What Makes a Better Minibinder Against a GFA Family Protein

Our target today is a GFA family protein from Geminicoccus, and the binder is a 66-residue minibinder.

Target: MTSRGMAAGTIGGGCLCGAVRYRVEGPLEAISICHCGQCRRAHGYLGAYSAAAPDRLTVTGTAQLGWYRSSAQAERGFCRQCGSPLFWKPAHGRHVSISAGSIDQPSGLVIKRHIYVADRADYEMIDPEAPDHWPGGEAP

Starting binder: MTLDEQWKAADKRSDELDAQYHRAEKELAAKGYDDPEVIERIGTISDQIYAVWEIMAAIIRAEEAQ

In silico complex, binder last:
């Protein structure tokens, strides 16, 4: 009852090696799971993301923060030193998606939705009836 | 309204705004990612999403204060 699956307070996170850290002054959105092929290649299985408004996120160690323009629609932030995927940013939005695995534990976050389920890998074991929050969308 | 009822309303509104965002992104992609009217609409929807997130965070804080 008290858990809502979002983070309202301040929470930190960062890459594996510690060179890139961040702090979010909530809110952090509940987790979305993205099954598209770009997320699979970038994260090694699927992409798990929270999100925050950009003015709520402060990043340190930005000399080690790299960006890759993965499509016309998006770029992906990662640590140049250890490779950890950290962020996803739309080309024309102002929100930032944050790799769930980079958020410090405990987070209080829960998985709320799955997107692009039709693009899932053949080894994934998910409920075939799991809702695709963006039905009718095509993975980029 | 109870905090649970407020949460359910905010959560439903958040889902509605996410759907609007997705449709606007598809429209922008169809128009080559440079239509200024669609870009402005995406920004407006984003601001509305952030406002709903602030309401949801306020509900969580109110529950924690109890």
């Amino acid at each position: 009852m008290t858990s809502r699956g979002m983070a309202a307070g301040t929470i930190g996170g960062g890459c594996l090696c510690g060179a890139v850290r961040y702090r979010v002054e909530g809110p952090l959105e509940a987790i979305s799971i993205c099954h598209c092929g770009q997320c699979r290649r970038a994260h090694g299985y699927l992409g798990a993301y929270s999100a925050a408004a950009p003015d709520r996120l402060t990043v340190t160690g930005t000399a080690q923060l790299g960006w890759y323009r993965s499509s016309a629609q998006a770029e992906r932030g990662f640590c140049r030193q250890c490779g950890s995927p950290l962020f996803w940013k739309p080309a024309h939005g102002r929100h930032v998606s944050i790799s769930a695995g980079s958020i410090d534990q405990p987070s209080g976050l829960v998985i709320k939705r799955h997107i692009y389920v039709a693009d899932r890998a053949d080894y994934e074991m998910i409920d075939p009836e799991a809702p695709d929050h963006w039905p009718g969308g095509e993975a980029p | 309204m109870t905090l649970d009822e407020q949460w359910k309303a905010a959560d439903k509104r958040s889902d509605e705004l996410d759907a609007q965002y997705h449709r606007a992104e598809k429209e922008l992609a169809a128009k080559g990612y440079d239509d200024p009217e669609v870009i402005e609409r995406i920004g407006t929807i984003s601001d509305q999403i952030y406002a709903v997130w602030e309401i949801m965070a306020a509900i969580i804080r109110a529950e924690e204060a109890q």

Every structure and every binding effect I describe is a computer prediction; nothing here has been measured.

We start with Tyr21Ser. In the baseline, which for now is the starting binder, Tyr21 sits on helix 1 and packs against the target's His95. The substitution swaps a large aromatic ring for a small polar side chain. The mutant is predicted to bind about as well as the baseline, so the baseline stays. Ser21 has no steady contact with the target, which suggests that the ring's contact with His95 adds little here.

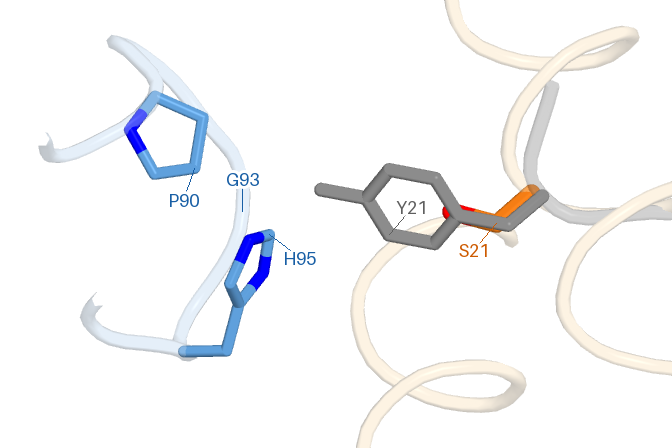
Close-up of Tyr21Ser, with the old side chain in gray, the new one in orange and the target's Pro90, Gly93 and His95 in blue. Dashes in these pictures mark polar contacts in a single prediction; a bond that most other predictions lack is treated as absent in the text.

Next comes a triple mutant, Trp7Glu/Tyr33Leu/Gly43Lys. Trp7, on helix 1, packs on the target's Arg4 and Met6. Tyr33, in the loop between the helices, packs on Ala72 and Gln73 and hydrogen-bonds to Gln73, while its backbone bonds to His92. Gly43, on helix 2, only grazes Arg94. This mutant falls far behind in the prediction, and we keep the baseline. Glu7 now touches only Ser3, and the salt bridges from the binder's Asp4 to Arg4 and Asp11 to Lys112 disappear. Leu33 keeps its packing, and Lys43 makes only slight contact. Losing Trp7's broad apolar surface may contribute, but the three substitutions can't be separated.

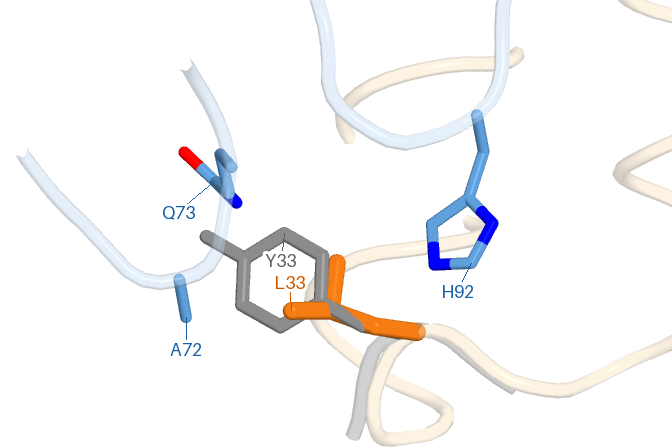
Close-up of Tyr33Leu beside the target's Ala72, Gln73 and His92.

Now a single change near the start of helix 1, Leu3Tyr. Leu3 makes only a slight contact with the target's Arg4. The prediction shows no real difference, and the baseline holds. Tyr3 touches Arg4 just as lightly, so the added ring seems to find little to do.

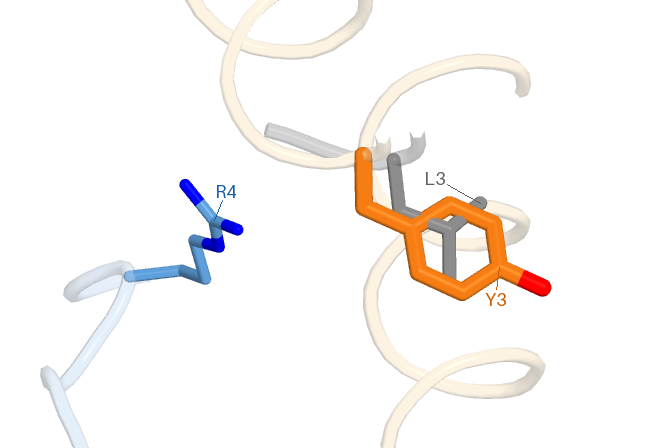
Close-up of Leu3Tyr beside the target's Arg4.

Asp15Trp is a bolder swap. On helix 1, Asp15 forms salt bridges with the target's Lys112 and Arg113, and the substitution removes that negative charge. Even so, the mutant comes out level with the baseline, which we retain. Trp15 packs on Lys112, Arg113 and His133. A likely reading is that its large aromatic surface makes up for the lost charge pairing.

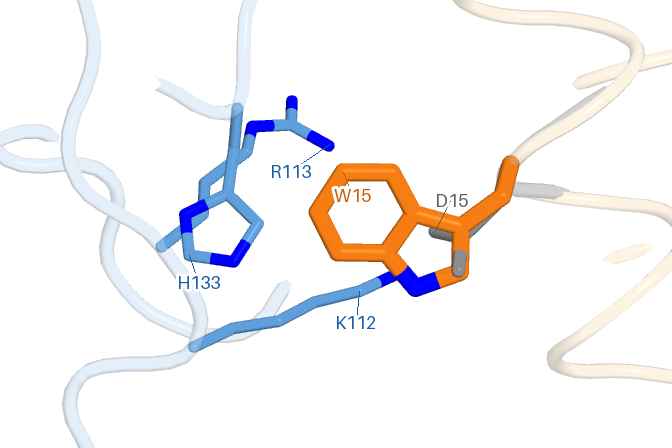
Close-up of Asp15Trp beside the target's Lys112, Arg113 and His133.

Glu63Lys reverses a charge near the end of helix 2, where Glu63 forms a salt bridge with the target's Arg4. The mutant is a poorer predicted binder, and the baseline is unchanged. Lys63 packs on Thr2 instead, and the neighboring salt bridge from the binder's Asp4 to Arg4 is lost too. Putting a positive side chain near a positive Arg4 probably costs favorable electrostatics.

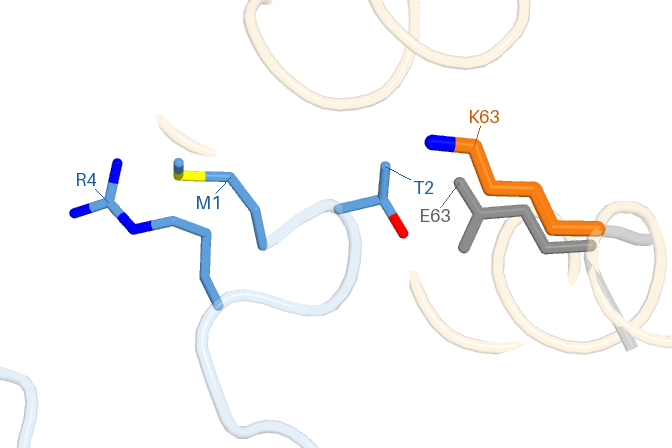
Close-up of Glu63Lys beside the target's Met1, Thr2 and Arg4.

The next mutant is Tyr21Phe/Trp53Met/Glu63Leu. Tyr21 packs on His95, and Glu63 pairs with Arg4, as before. Trp53, on helix 2, packs across the target's Met6, Pro27, Glu29, Ala51 and Ala52. Together these substitutions give a predicted loss, and the baseline stays in place. Phe21 and Leu63 are left with only slight contacts. Met53 still reaches Met6, Pro27 and Glu29, and adds Leu28, but it loses both alanines. The smaller surface at 53 and the missing charge at 63 are both plausible contributors, and this mutant can't tell us which matters more.

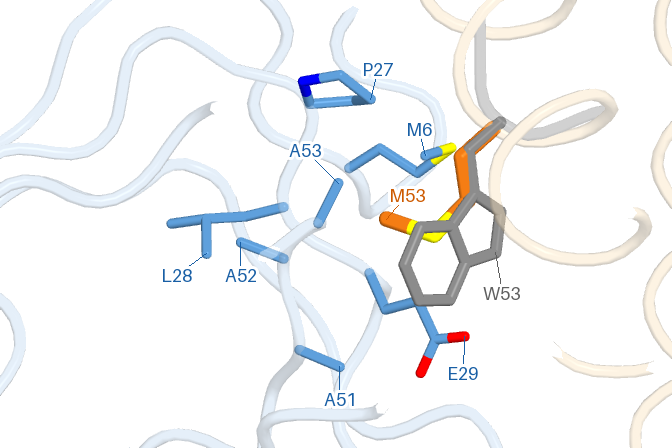
Close-up of Trp53Met beside the target's Met6, Pro27, Leu28, Glu29, Ala51, Ala52 and Ala53.

Consider Gly43Asn/Ala57Val/Glu63Arg, all on helix 2. Gly43 barely meets Arg94, Ala57 packs on the target's Ala8 and Pro27, and Glu63 holds its salt bridge with Arg4. The prediction puts this mutant far behind, so we go on with the same baseline. Asn43 actually gains hydrogen bonds and packing at Arg94, and Val57 keeps both of its partners. Arg63, however, has no steady contact, and the binder's Tyr50 loses its hydrogen bonds to the backbone of Arg94 and His95. The charge reversal at 63 is a reasonable suspect, though the size of the drop isn't fully explained by the contacts.

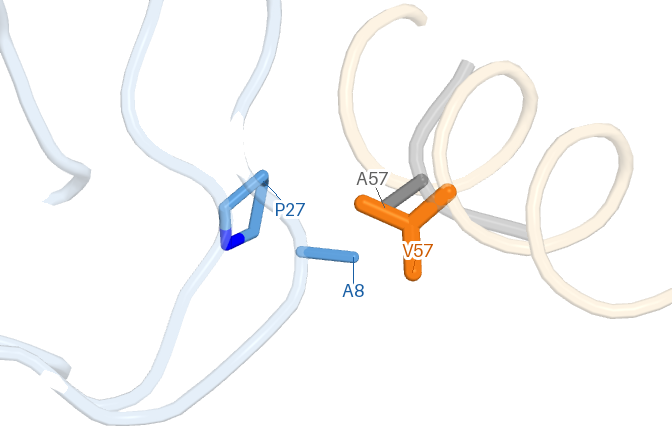
Close-up of Ala57Val beside the target's Ala8 and Pro27.

Leu3Ile/Tyr33Phe/Glu54Arg touches three separate places. Leu3 makes its slight contact with Arg4, and Tyr33 has the Ala72, Gln73 and His92 contacts we have seen. Glu54, on helix 2, packs on the target's Pro27 and forms a salt bridge with Arg56. This combination is expected to hurt binding, and it isn't carried forward. Ile3 and Phe33 keep most of what was there, Phe33 giving up only the side-chain hydrogen bond to Gln73. Arg54 has no steady contact, perhaps because its positive charge is unwelcome near Arg56.

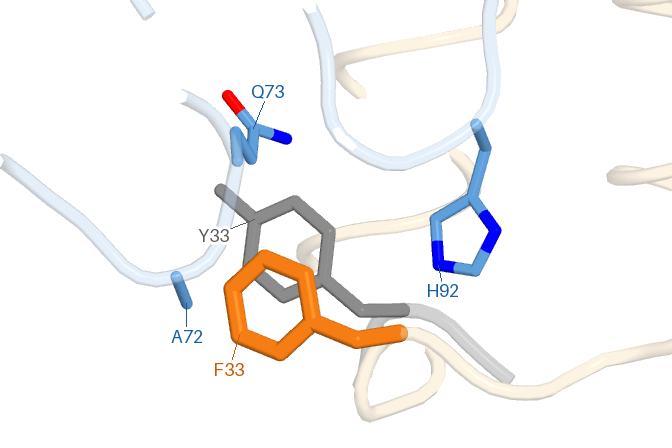
Close-up of Tyr33Phe, from the triple mutant, beside the target's Ala72, Gln73 and His92.

Asp4Leu tests one charge by itself. Asp4, on helix 1, forms a salt bridge with the target's Arg4. The mutant comes out behind in the prediction, and the baseline remains. Leu4 only brushes Arg4. An apolar side chain can't replace the charge pairing, which probably accounts for the loss.

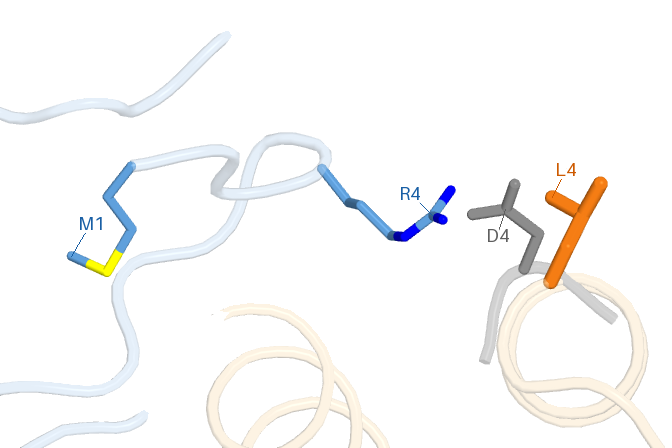
Close-up of Asp4Leu beside the target's Met1 and Arg4.

Here is Tyr33Phe again, this time alone. It removes only a hydroxyl group from the loop residue that packs on Ala72 and Gln73. Predicted binding is essentially unchanged, and so is the baseline. Phe33 keeps the packing and the backbone hydrogen bond to His92 but loses the side-chain bond to Gln73. That bond therefore seems to be worth little in this setting.

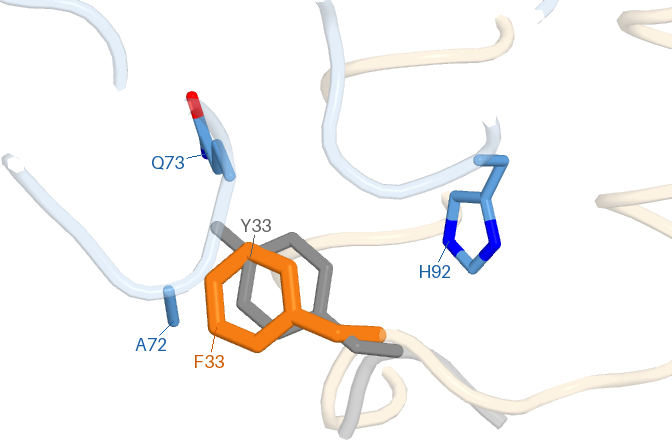
Close-up of the single substitution Tyr33Phe beside the target's Ala72, Gln73 and His92.

Tyr50Val trims a large residue in the middle of helix 2. Tyr50 packs on the target's Ala53, Pro54, Arg94 and His95, and hydrogen-bonds to the backbone of Arg94 and His95. The mutant is a better predicted binder, and it becomes the new baseline. Val50 itself packs only on Ala53. Elsewhere, the binder's Glu25 now hydrogen-bonds to Gln73 and Ser46 packs on Gly93, while Tyr33 loses its hydrogen bonds. The contact list doesn't clearly explain the gain; a compact apolar residue may simply suit this spot better.

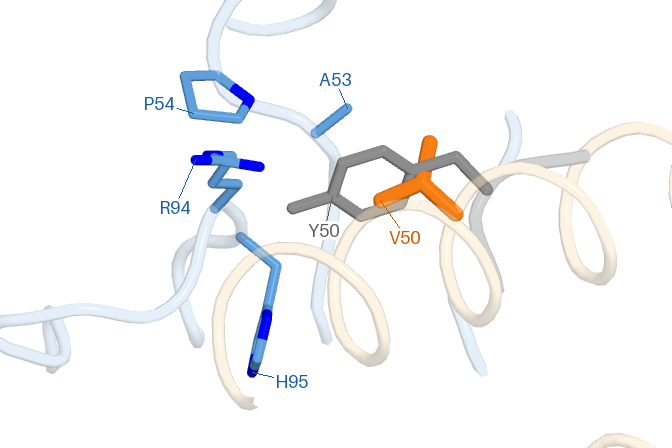
Close-up of Tyr50Val beside the target's Ala53, Pro54, Arg94 and His95.

On the Val50 baseline we try Glu25Thr/Ser46Asn/Ile60Tyr. Glu25 bonds to Gln73 through both backbone and side chain. Ser46 packs on Gly93 and Arg94 and hydrogen-bonds to His95 and the backbone of Arg94. Ile60 packs on Arg4, Met6 and Ala8. The outcome is a large predicted loss, and the Val50 baseline stands. Thr25 keeps only the backbone bond, Asn46 loses its contacts with Arg94, and Tyr60 loses Met6. Exchanging apolar Ile60 for a bulkier, more polar residue may be part of the problem, but no single substitution can be blamed.

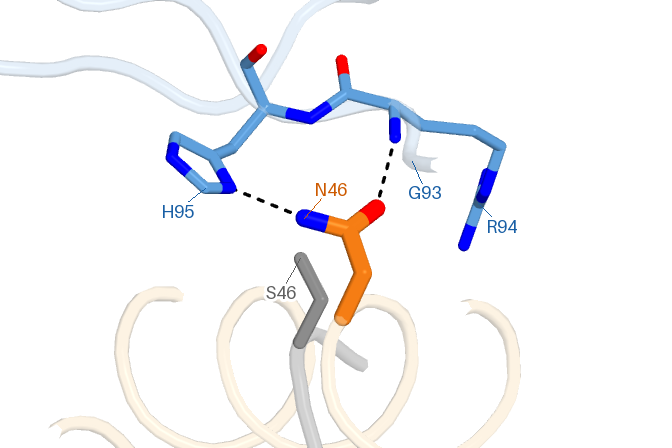
Close-up of Ser46Asn beside the target's Gly93, Arg94 and His95.

Asp15Asn/Ala19Gln/Glu54Lys alters charge on both helices. Asp15 pairs with Lys112 and Arg113, Ala19 grazes His133, and Glu54 packs on Pro27 and pairs with Arg56. The mutant is a poorer predicted binder, so the baseline is kept. Asn15 retains a hydrogen bond to Arg113, and Gln19 adds only light touches. Lys54 finds a salt bridge with the target's Asp55 but sits close to Arg56, where like charges probably work against it.

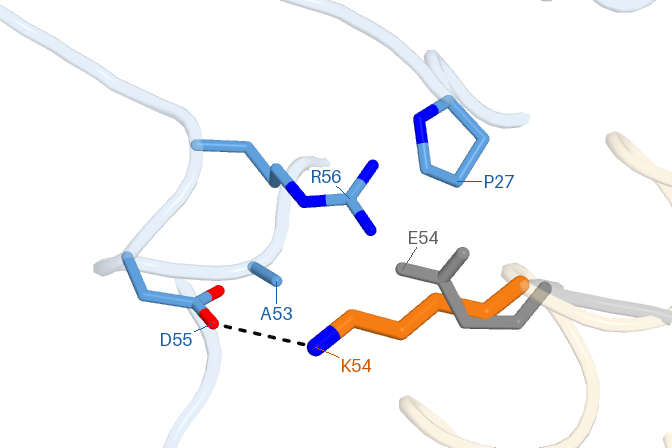
Close-up of Glu54Lys beside the target's Pro27, Ala53, Asp55 and Arg56.

His22Phe/Tyr33Gly/Arg61Ile removes several polar groups. In this baseline His22 packs on and hydrogen-bonds to the target's Tyr116, and Tyr33 packs on Ala72 and Gln73. Arg61 packs on Ala8 and hydrogen-bonds to its backbone, though it also lies near the positive Arg56. The mutant matches the baseline in the prediction and doesn't replace it. Phe22 shifts to Gly137 and Glu138, Gly33 touches very little, and Ile61 still packs on Ala8. As a set, these changes appear to be tolerated, though gains and losses could be canceling out.

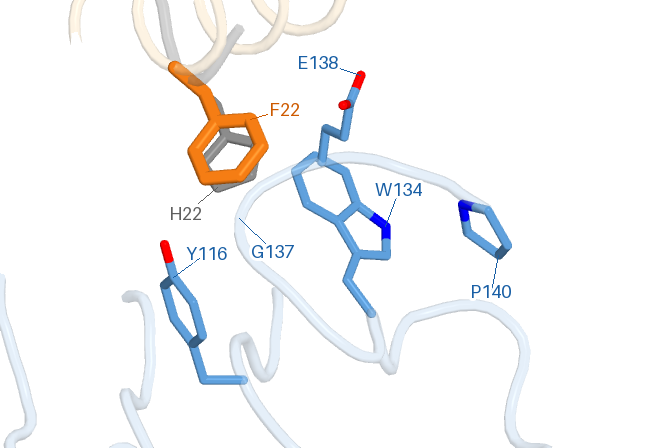
Close-up of His22Phe beside the target's Tyr116, Trp134, Gly137, Glu138 and Pro140.

Tyr21His/Asp47Gln/Arg61Leu follows. Tyr21 packs on Gly93 and His95, Asp47 packs on and forms a salt bridge with Arg94, and Arg61 has the Ala8 contacts just described. This one is predicted to bind less well, and the baseline survives. His21 and Leu61 each keep some packing. Gln47 still packs on Arg94 but, being neutral, can't form the salt bridge, which may explain part of the loss.

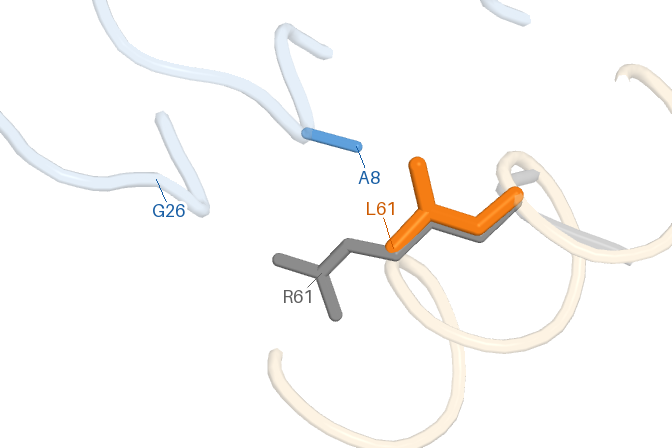
Close-up of Arg61Leu beside the target's Ala8 and Gly26.

Trp53Ser/Met56Leu/Glu63Phe reworks the lower half of helix 2. Trp53 covers Met6, Pro27, Glu29, Ala51, Ala52 and His95; Met56 packs on Met6; Glu63 packs on and pairs with Arg4. The mutant lands far behind in the prediction, leaving the baseline as it was. The binder also settles differently on the target in the model, so individual contacts are hard to compare. Ser53 keeps only Pro27 and a hydrogen bond to Glu29, Leu56 still meets Met6, and Phe63 moves to Met1. Losing the large aromatic surface at 53 is a likely contributor.

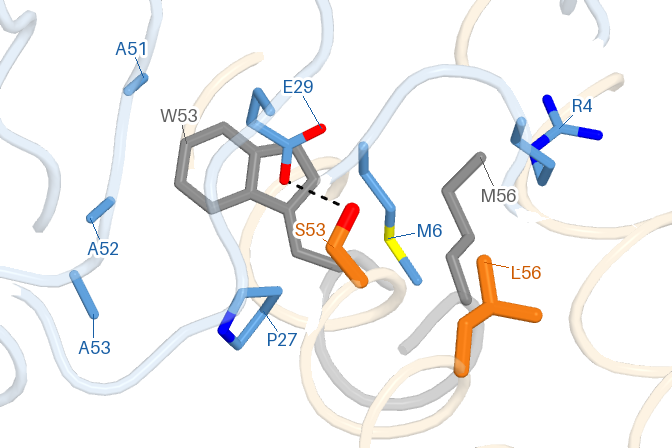
Close-up of Trp53Ser and Met56Leu beside the target's Arg4, Met6, Pro27, Glu29, Ala51, Ala52 and Ala53.

Trp7Gln looks at position 7 alone. Trp7 packs on Arg4 and Met6, and the substitution offers a smaller, polar side chain. It brings a predicted loss, and the baseline is retained. Gln7 gains a hydrogen bond to the backbone of Thr2 but gives up the packing, and Asp11 and Asp15 lose their salt bridges with Lys112, which pairs with Asp18 instead. The new hydrogen bond probably doesn't repay the lost aromatic surface.

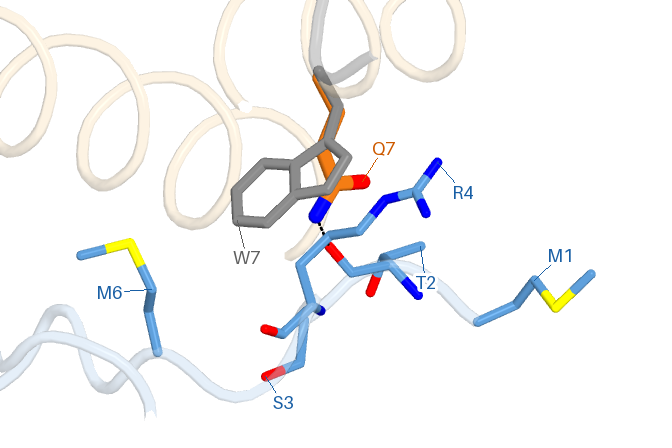
Close-up of Trp7Gln beside the target's Met1, Thr2, Ser3, Arg4 and Met6.

Then we have Tyr33Asn/Val50Ile/Met56Lys. Tyr33 packs on Ala72 and Gln73, Val50 on Ala53, and Met56 on Met6. The mutant comes out ahead in the prediction and becomes the baseline. Asn33 keeps Ala72 and hydrogen-bonds to Gln73. Ile50 reaches Arg94 and His95 as well as Ala53. Lys56 still packs on Met6 and adds a salt bridge with the target's Glu29, a sensible pairing of opposite charges, although Lys112 is also close. The three arrive together, so the gain can't be assigned to any one of them.

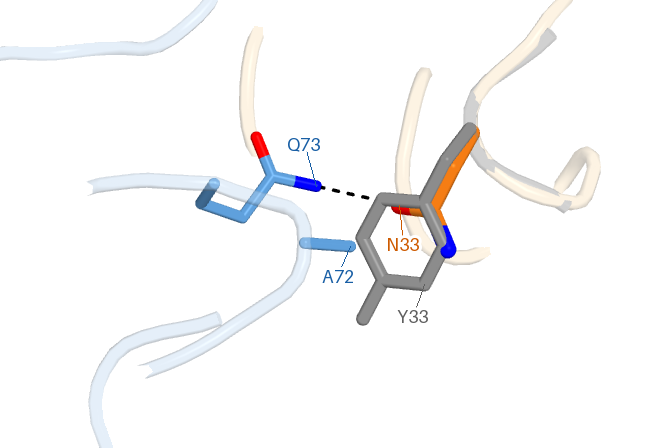
Close-up of Tyr33Asn beside the target's Ala72 and Gln73.

That last mutant is the overall best, and a better predicted binder than the start. It differs from the starting design by Tyr33Asn, Tyr50Ile and Met56Lys.

Final binder: MTLDEQWKAADKRSDELDAQYHRAEKELAAKGNDDPEVIERIGTISDQIIAVWEIKAAIIRAEEAQ

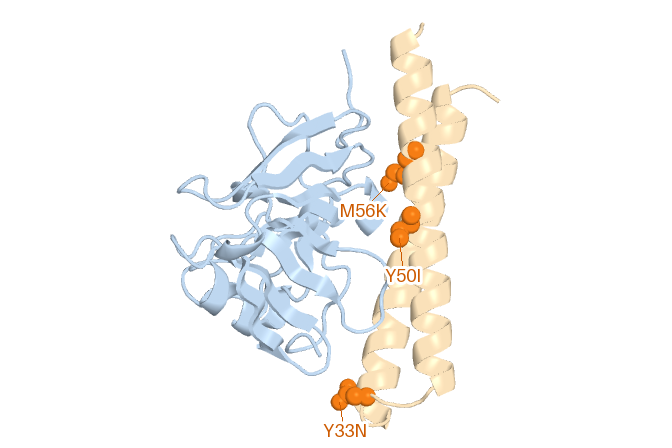
The whole final complex, with the target in pale blue, the binder in pale orange and the side chains that differ from the start as orange spheres.

So what does this target want from a binder? The predictions favor acidic residues facing its positive patches. Asp4 and Glu63 meet Arg4, and the single substitutions Asp4Leu and Glu63Lys both hurt. Glu54 opposite Arg56 and Asp47 opposite Arg94 look useful too, though they were changed only in company. Position 15 is more flexible: Asp or Trp serves equally well beside Lys112 and Arg113.

The predictions also favor a broad aromatic at position 7, over Arg4 and Met6. Trp53 appears to play a similar role over Pro27 and the neighboring alanines, but that evidence comes only from combined changes. At position 50, a compact apolar residue is preferred to Tyr: Val helps alone, and Ile appears in the best design. Lys56 is promising opposite Glu29, but untested by itself. Positions 3, 21 and 33 look forgiving, since single changes there cost nothing.

What to avoid is positive charge at position 63, and probably at 54, along with small or polar replacements for Trp7. And a new hydrogen bond shouldn't be assumed to pay for lost packing or a lost salt bridge.